The target is ERCC4 domain-containing protein EP364R.

Target sequence: MLIQVDTREKPSQTERIFEHFDNQGVQYLIKKLDVGDYMSFSNIKCAIDRKQSIGEYAVNMGADHARFKREMIRANENGIKLIFLIEDDKIKSIEDVKKWWNPNSMFHQRFMTGEMLYKGMNTQIERYGVEFHFCKKEETGYRIVELLKENGG

Starting minibinder: MKRDYKGLSEYETIFYKIYDGMREEVREEGKEEGFTEEQIEELIEEVSEELLSADPSSDDWELYDEVVERNIKRIRNQ

Predicted complex (target, then binder):
Amino acid sequence: MLIQVDTREKPSQTERIFEHFDNQGVQYLIKKLDVGDYMSFSNIKCAIDRKQSIGEYAVNMGADHARFKREMIRANENGIKLIFLIEDDKIKSIEDVKKWWNPNSMFHQRFMTGEMLYKGMNTQIERYGVEFHFCKKEETGYRIVELLKENGG
Amino acid sequence: MKRDYKGLSEYETIFYKIYDGMREEVREEGKEEGFTEEQIEELIEEVSEELLSADPSSDDWELYDEVVERNIKRIRNQ
């Protein structure tokens, strides 16, 4: 398998991922991607977008909304299956996201709660056909290869 | 001008990143609409207030778009 890796994937965050590719004999190259962070050379209709935490996903939702929306729209319009792979030690499914907590200490109100994220994720699935998968950081390389293979890579 | 996240908890850092980033994104939306600086500041404050006051069981993805669009329409019609 030959994996295309987006130029924006930072070495400090991907060292274990590339080590896994090397250990499994998975080849990869660095290339600017219009959608996602990882894509098989054999199938450009599936892309993995890695989020280093549920917190990063929440920031994308609230602070980078327009760019995040444009990526999902671009994937959908080009027939690309966009898979978000979210790294977390405890969250294993979208249902578990409802348990995630972002304290609202400033205004005595909850802002971007797990419930709000959960509902937003379901809206994104319905509207753009994206998928959500979860893994621990040490599993990310394995999960990327597995997901790309499962989707025709 | 820029908030210093040093010394904040993980959750405080996430909250302020969302809050600050949202306000900058709303500013860009106002600029794209051709709003004056006064109109942009009104848009930022009203959107921020509504989002911070929202029901914690709301659909965040729908809420953001609805609140921004409604306030843009309101200000444009003034």

The structures and binding effects here are model predictions, so experiments could tell a different story.

Here's what the first trial, Asp59Asn, does to the binder: it sharply lowers predicted affinity, leaving no reliable bound structure. Asp59 sits in a loop, resting against the target's Lys119 and hydrogen bonding to its Thr123. Asparagine is similar in size but neutral, so the negative charge beside that lysine may matter.

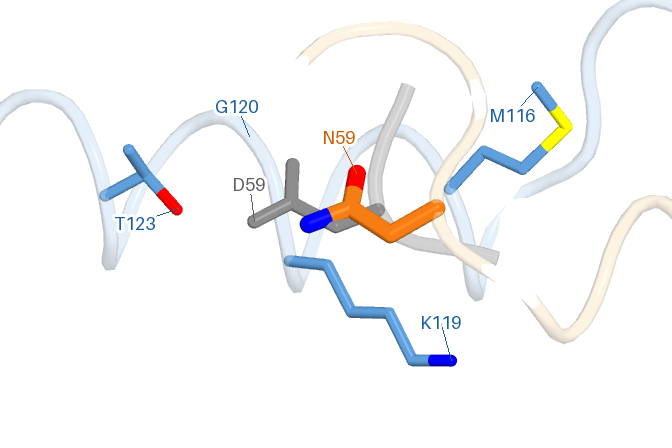
Asp59Asn near target Lys119 and Thr123, with the old side chain gray, the new one orange and target residues blue. Throughout, dashed lines are the polar contacts of just the one model drawn; the text goes by what most predictions agree on, which may be fewer bonds.

The combined effect of Tyr11Ser, Met22Tyr and Asp65Glu is a large drop in predicted binding. Tyr11 lies against target Trp101, Met22 grazes target Gly62 and Ala63, and Asp65 bonds to target His65 and Lys69. The variant has no dependable placement, and the loss can't be pinned on one substitution.

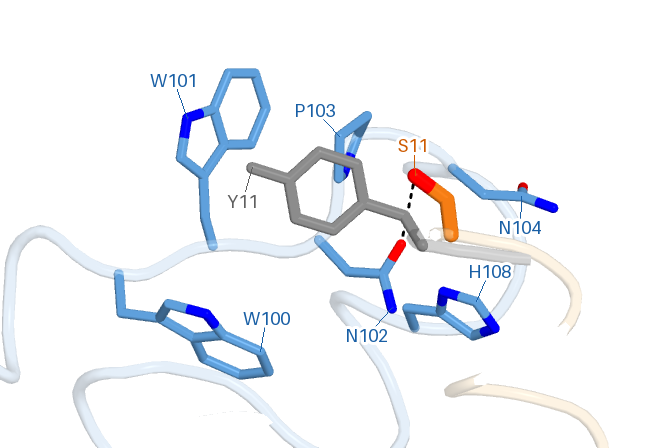
Tyr11Ser beside target Trp100, Trp101 and Asn102.

Looking at Ser57Val with Leu63Ile, the predicted verdict is strongly unfavorable. Loop residue Ser57 makes a backbone hydrogen bond to target Lys119, while Leu63, in helix 3, has no lasting target contact. Both new side chains branch near the backbone and might disturb its shape, but no clear pose emerges to check.

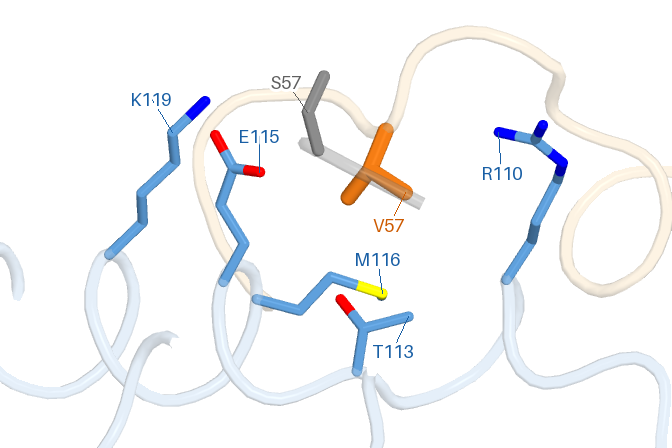
Ser57Val near target Glu115, Met116 and Lys119.

It seems that Tyr16Met, Gly21Ile and Asp65Tyr together badly hurt modelled binding. Tyr16 touches target Met106, Gly21 brushes target Ala63, and Asp65 forms a salt bridge with target Lys69. Added bulk at 21 or lost charge at 65 could contribute, though the complex is too uncertain to say.

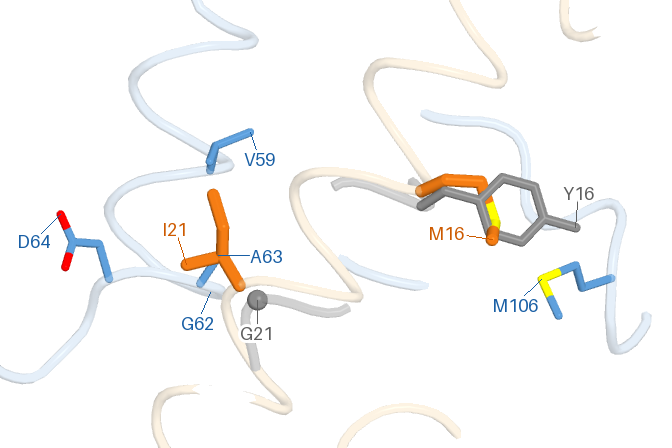
Tyr16Met and Gly21Ile, overlaid on the earlier pose, with target Ala63 and Met106.

Ile18Leu lowers predicted affinity steeply, and the binder no longer settles convincingly on the target. From helix 1, Ile18 nestles among the target's Ala58, Val59, Gly62, Phe111 and Met112. Leucine is just as greasy but branches differently, which suggests this patch is particular about shape.

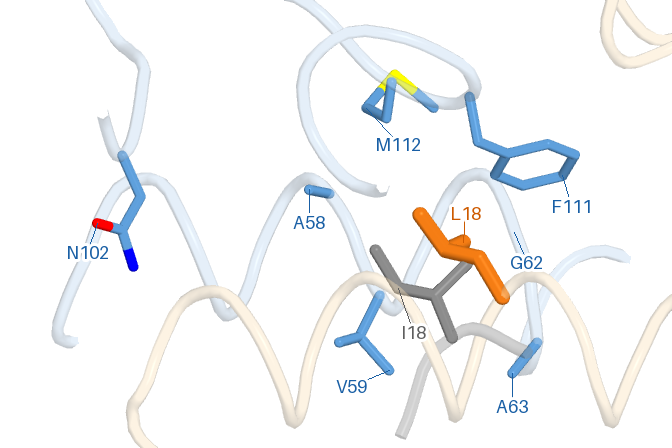
Ile18Leu among target Ala58, Val59, Gly62, Phe111 and Met112.

With Leu52Arg, predicted engagement is comparable to the working design's. Leu52, in helix 2, leans on target Phe111. Arginine lies against target Gln109 instead, while the binder's Met22 picks up Phe111, perhaps compensating. The substitution isn't kept.

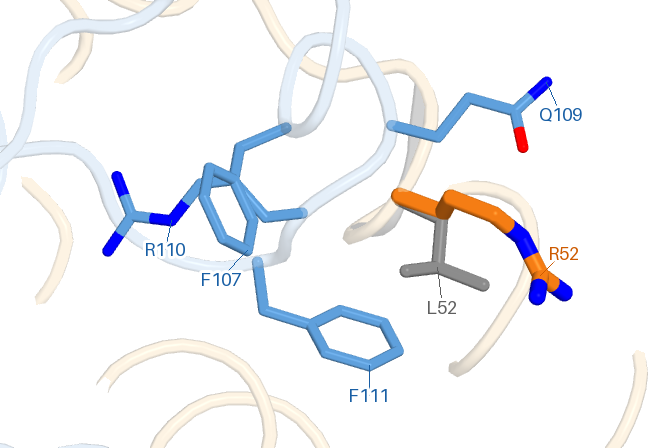
Leu52Arg beside target Gln109 and Phe111.

For Ser57Met, the computed verdict is strongly unfavorable, with no trustworthy pose. Serine's hydrogen bond to target Lys119 comes from the backbone, which methionine shares, so the contacts don't explain this. Taken with the valine variant, it hints that this loop position prefers something small or polar.

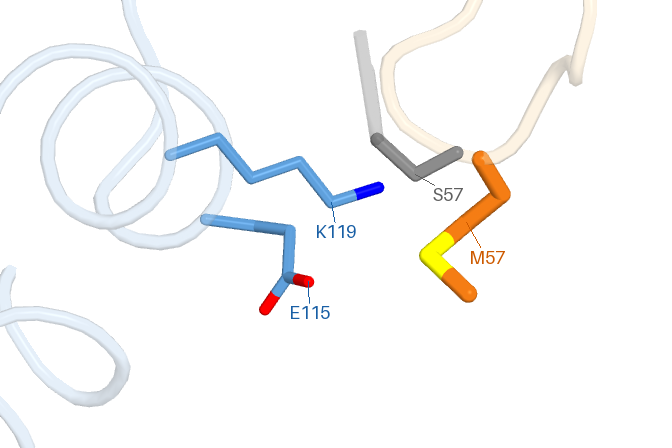
Ser57Met, overlaid on the earlier pose, near target Glu115 and Lys119.

Placed in the working design, Tyr11Phe, Trp61Glu and Glu62Leu appear very damaging to predicted binding, and the docking becomes unreliable. Position 11 loses its hydroxyl near target Trp101. Helix 3 gives up both Trp61, which reaches target residues including Met61, Phe68, Met72 and Tyr128, and Glu62's salt bridge to target Arg127. Their separate costs are unknown.

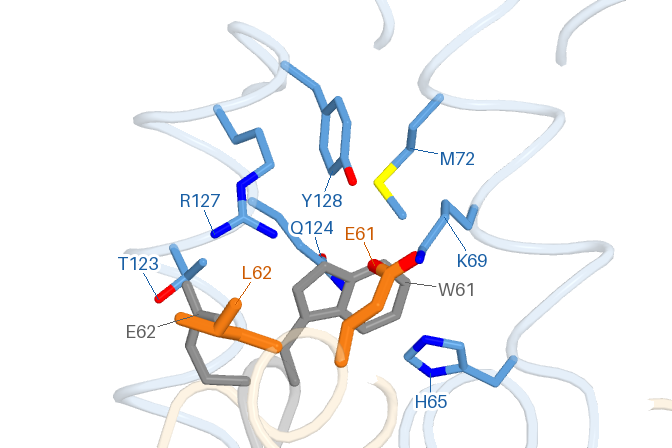
Trp61Glu and Glu62Leu, overlaid on the earlier pose, with target His65, Met72, Arg127 and Tyr128.

Here's what Asp55Val and Asp65Gln do: they greatly lower predicted affinity and leave the pose unresolved. Loop residue Asp55 only skims target Met116, but Asp65 pairs with target Lys69. Glutamine can hydrogen bond but cannot form a salt bridge, a plausible cost that this pair doesn't isolate.

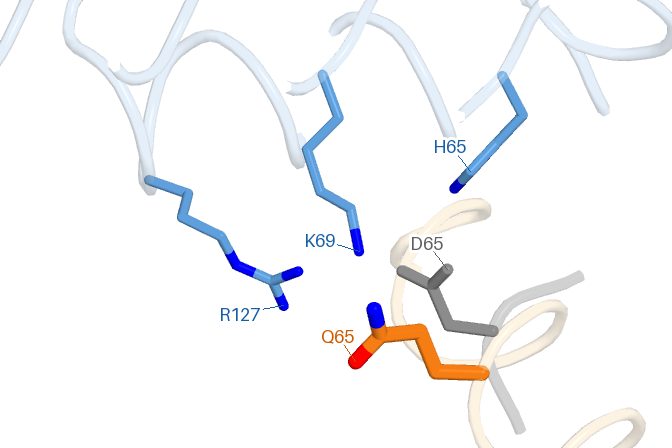
Asp65Gln, overlaid on the earlier pose, with target His65, Lys69 and Arg127.

The effect of Leu52Tyr is a large reduction in predicted engagement, without a credible bound structure. Both leucine, which touches target Phe111, and the flexible arginine are accommodated here, so tyrosine's broad, rigid ring may be the difficulty.

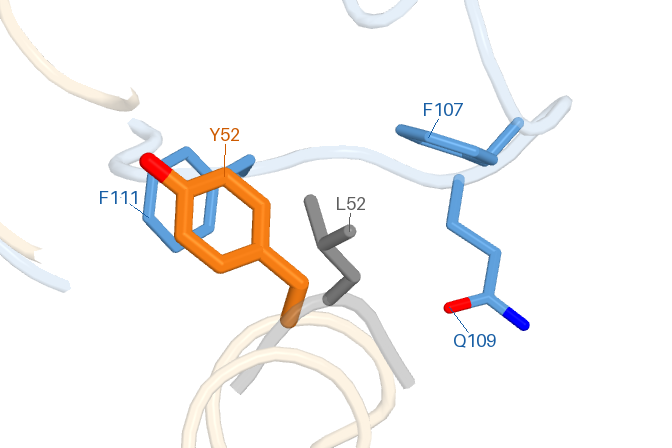
Leu52Tyr, overlaid on the earlier pose, near target Phe107, Gln109 and Phe111.

Looking at Tyr11Glu, the predicted verdict is favorable. In helix 1, the tyrosine's contact with target Trp101 gives way to a light touch on target Asn102, and the binder's Lys17 now meets target Val59. The ring is evidently dispensable, though these modest changes don't fully explain the gain. Glu11 joins the working design.

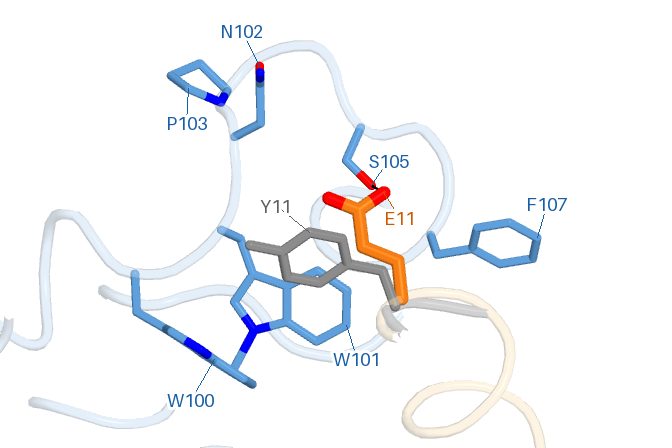
Tyr11Glu beside target Trp101, Asn102 and Ser105.

It seems that Ser58Ala with Asp60Tyr is highly favorable to predicted binding. Loop position 58 keeps its faint contacts. At the start of helix 3, Tyr60 retains aspartate's contacts with target Met61 and Met116 and adds target Gly62 and Met112. The binder's Asp59 gains a hydrogen bond to the target's Gly120 backbone, while its Lys17 loses target Val59.

A ring plausibly suits this methionine-rich surface better than a charge does, although neither substitution is tested alone. Both carry forward.

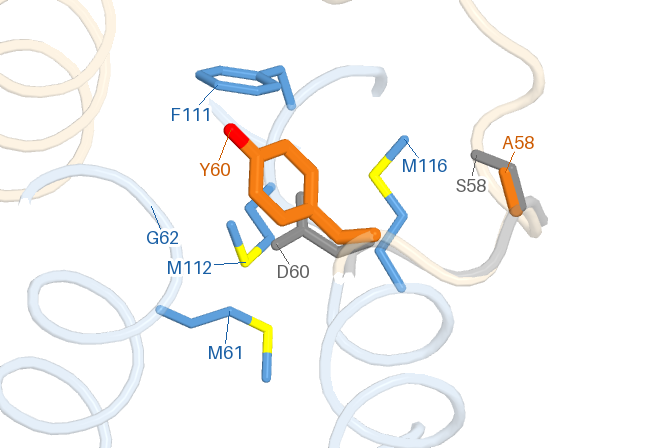
Asp60Tyr and Ser58Ala, with target Met61, Gly62, Met112 and Met116.

Glu25Tyr and Asp59Tyr together lower predicted affinity sharply. Tyr25 removes a like-charge encounter with target Asp64 but forfeits glutamate's hydrogen bonds to the backbone of target His65 and Ala66. Tyr59 still touches target Lys119 but loses the bonds to target Gly120 and Thr123. The binder's Pro56 also loses its backbone bond to target Thr113. Surface contact seems a poor replacement for these polar links.

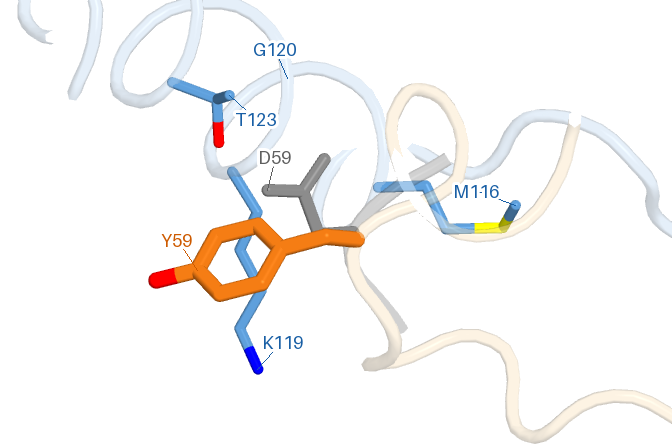
Asp59Tyr near target Lys119, Gly120 and Thr123.

With Glu29Tyr, Trp61Glu and Asp65Glu, predicted engagement improves. Tyr29 only grazes target Ala66. Glu61 gives up tryptophan's hydrophobic reach, but hydrogen bonds to target His65 and Gln124 and forms a salt bridge with target Arg127. Glu65 keeps the bridge to target Lys69 and also reaches Arg127.

Acids plausibly suit this basic patch, and all three substitutions are kept. Trp61Glu and Asp65Glu each appeared in an earlier losing combination, so their value may depend on the surrounding sequence.

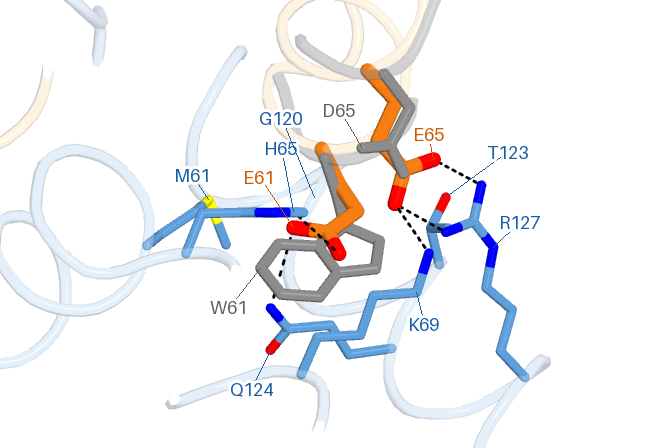
Trp61Glu and Asp65Glu, with target His65, Lys69, Gln124 and Arg127.

For Phe15Tyr, the predicted verdict is neutral. Either ring extends from helix 1 to the target's Phe107, Gln109, Arg110 and Phe111, and the added hydroxyl finds no hydrogen bond to the target. Phe15 stays.

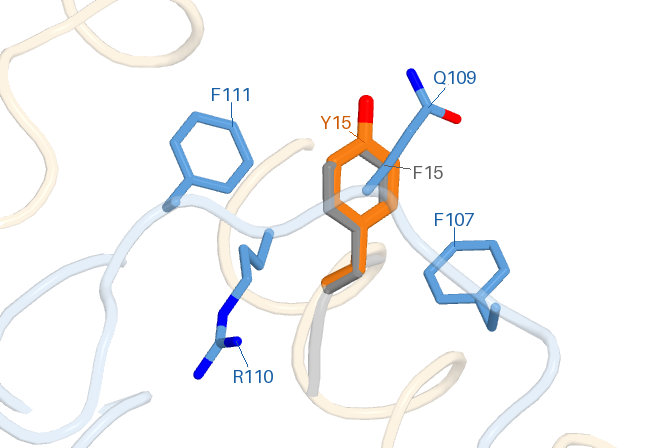
Phe15Tyr against target Phe107, Gln109, Arg110 and Phe111.

Glu11Tyr with Glu25Asp appears unfavorable to modelled binding. In the working design, Glu11 now hydrogen bonds to target Asn102 and touches target Ser105, and tyrosine trades these for target Trp101. The shorter Asp25 keeps the backbone hydrogen bonds but no longer rests against target Ala66. The result agrees with the earlier preference for Glu11, though either substitution could contribute.

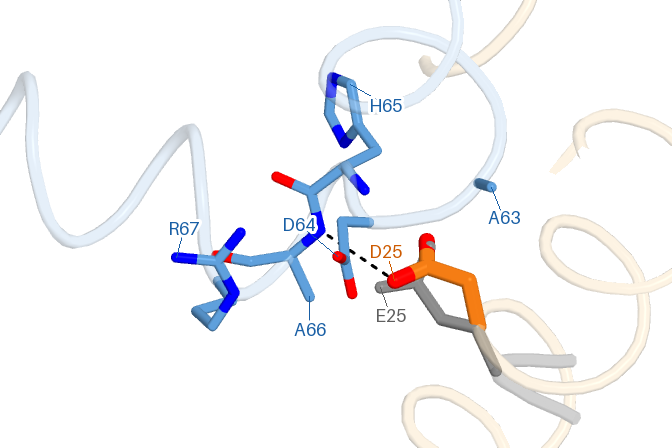
Glu25Asp beside target Asp64, His65 and Ala66.

Here's what Glu25Arg, Leu52Phe and Tyr60Glu do: they cut predicted affinity drastically, and no convincing complex forms. Position 25 loses the acid that bonds to the target's backbone, position 52 gains a ring beside target Phe111, and position 60 returns a charge to the target's methionines. Each echoes an earlier concern, but their effects can't be separated.

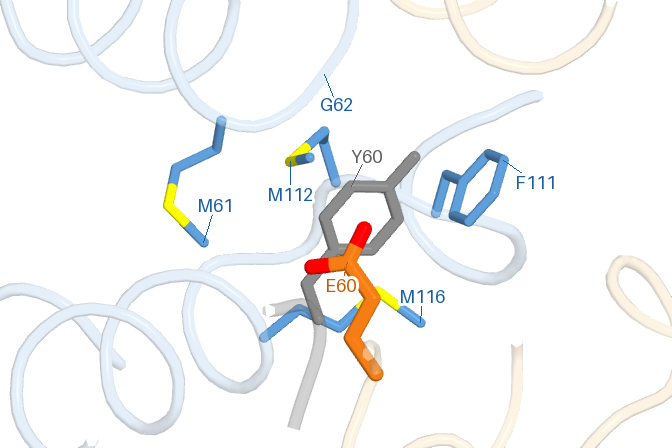
Tyr60Glu among target Met61, Phe111, Met112 and Met116.

The best design overall carries Tyr11Glu, Glu29Tyr, Ser58Ala, Asp60Tyr, Trp61Glu and Asp65Glu. It is predicted to bind far better than the starting design, with a confidently modelled interface.

Final sequence: MKRDYKGLSEEETIFYKIYDGMREEVREYGKEEGFTEEQIEELIEEVSEELLSADPSADYEELYEEVVERNIKRIRNQ

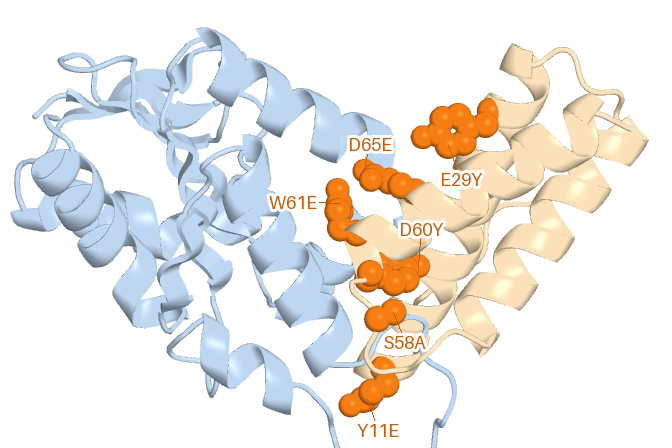
The final complex, with the target pale blue, the binder pale orange and side chains that differ from the start as orange spheres.

For this target, the predictions favor a well-fitted hydrophobic center. The binder's Phe15, Ile18, Leu52 and Tyr60 gather around target Phe111, with Tyr60 also covering the neighboring methionines. Position 15 accepts phenylalanine or tyrosine, position 18 prefers isoleucine to leucine, and position 52 tolerates arginine.

Around that center, they favor acids with specific partners: Glu11 for target Asn102, Glu25 for the backbone of target His65 and Ala66, Asp59 for target Lys119 and Thr123, and Glu61 and Glu65 for the patch around target His65, Lys69 and Arg127. The support for positions 25, 61 and 65 comes only from combined substitutions.

The changes they discourage are rings at binder position 52, larger hydrophobic side chains at 57, loss of the charge at 59 and, less certainly, an acid at 60 or a neutral residue at 65.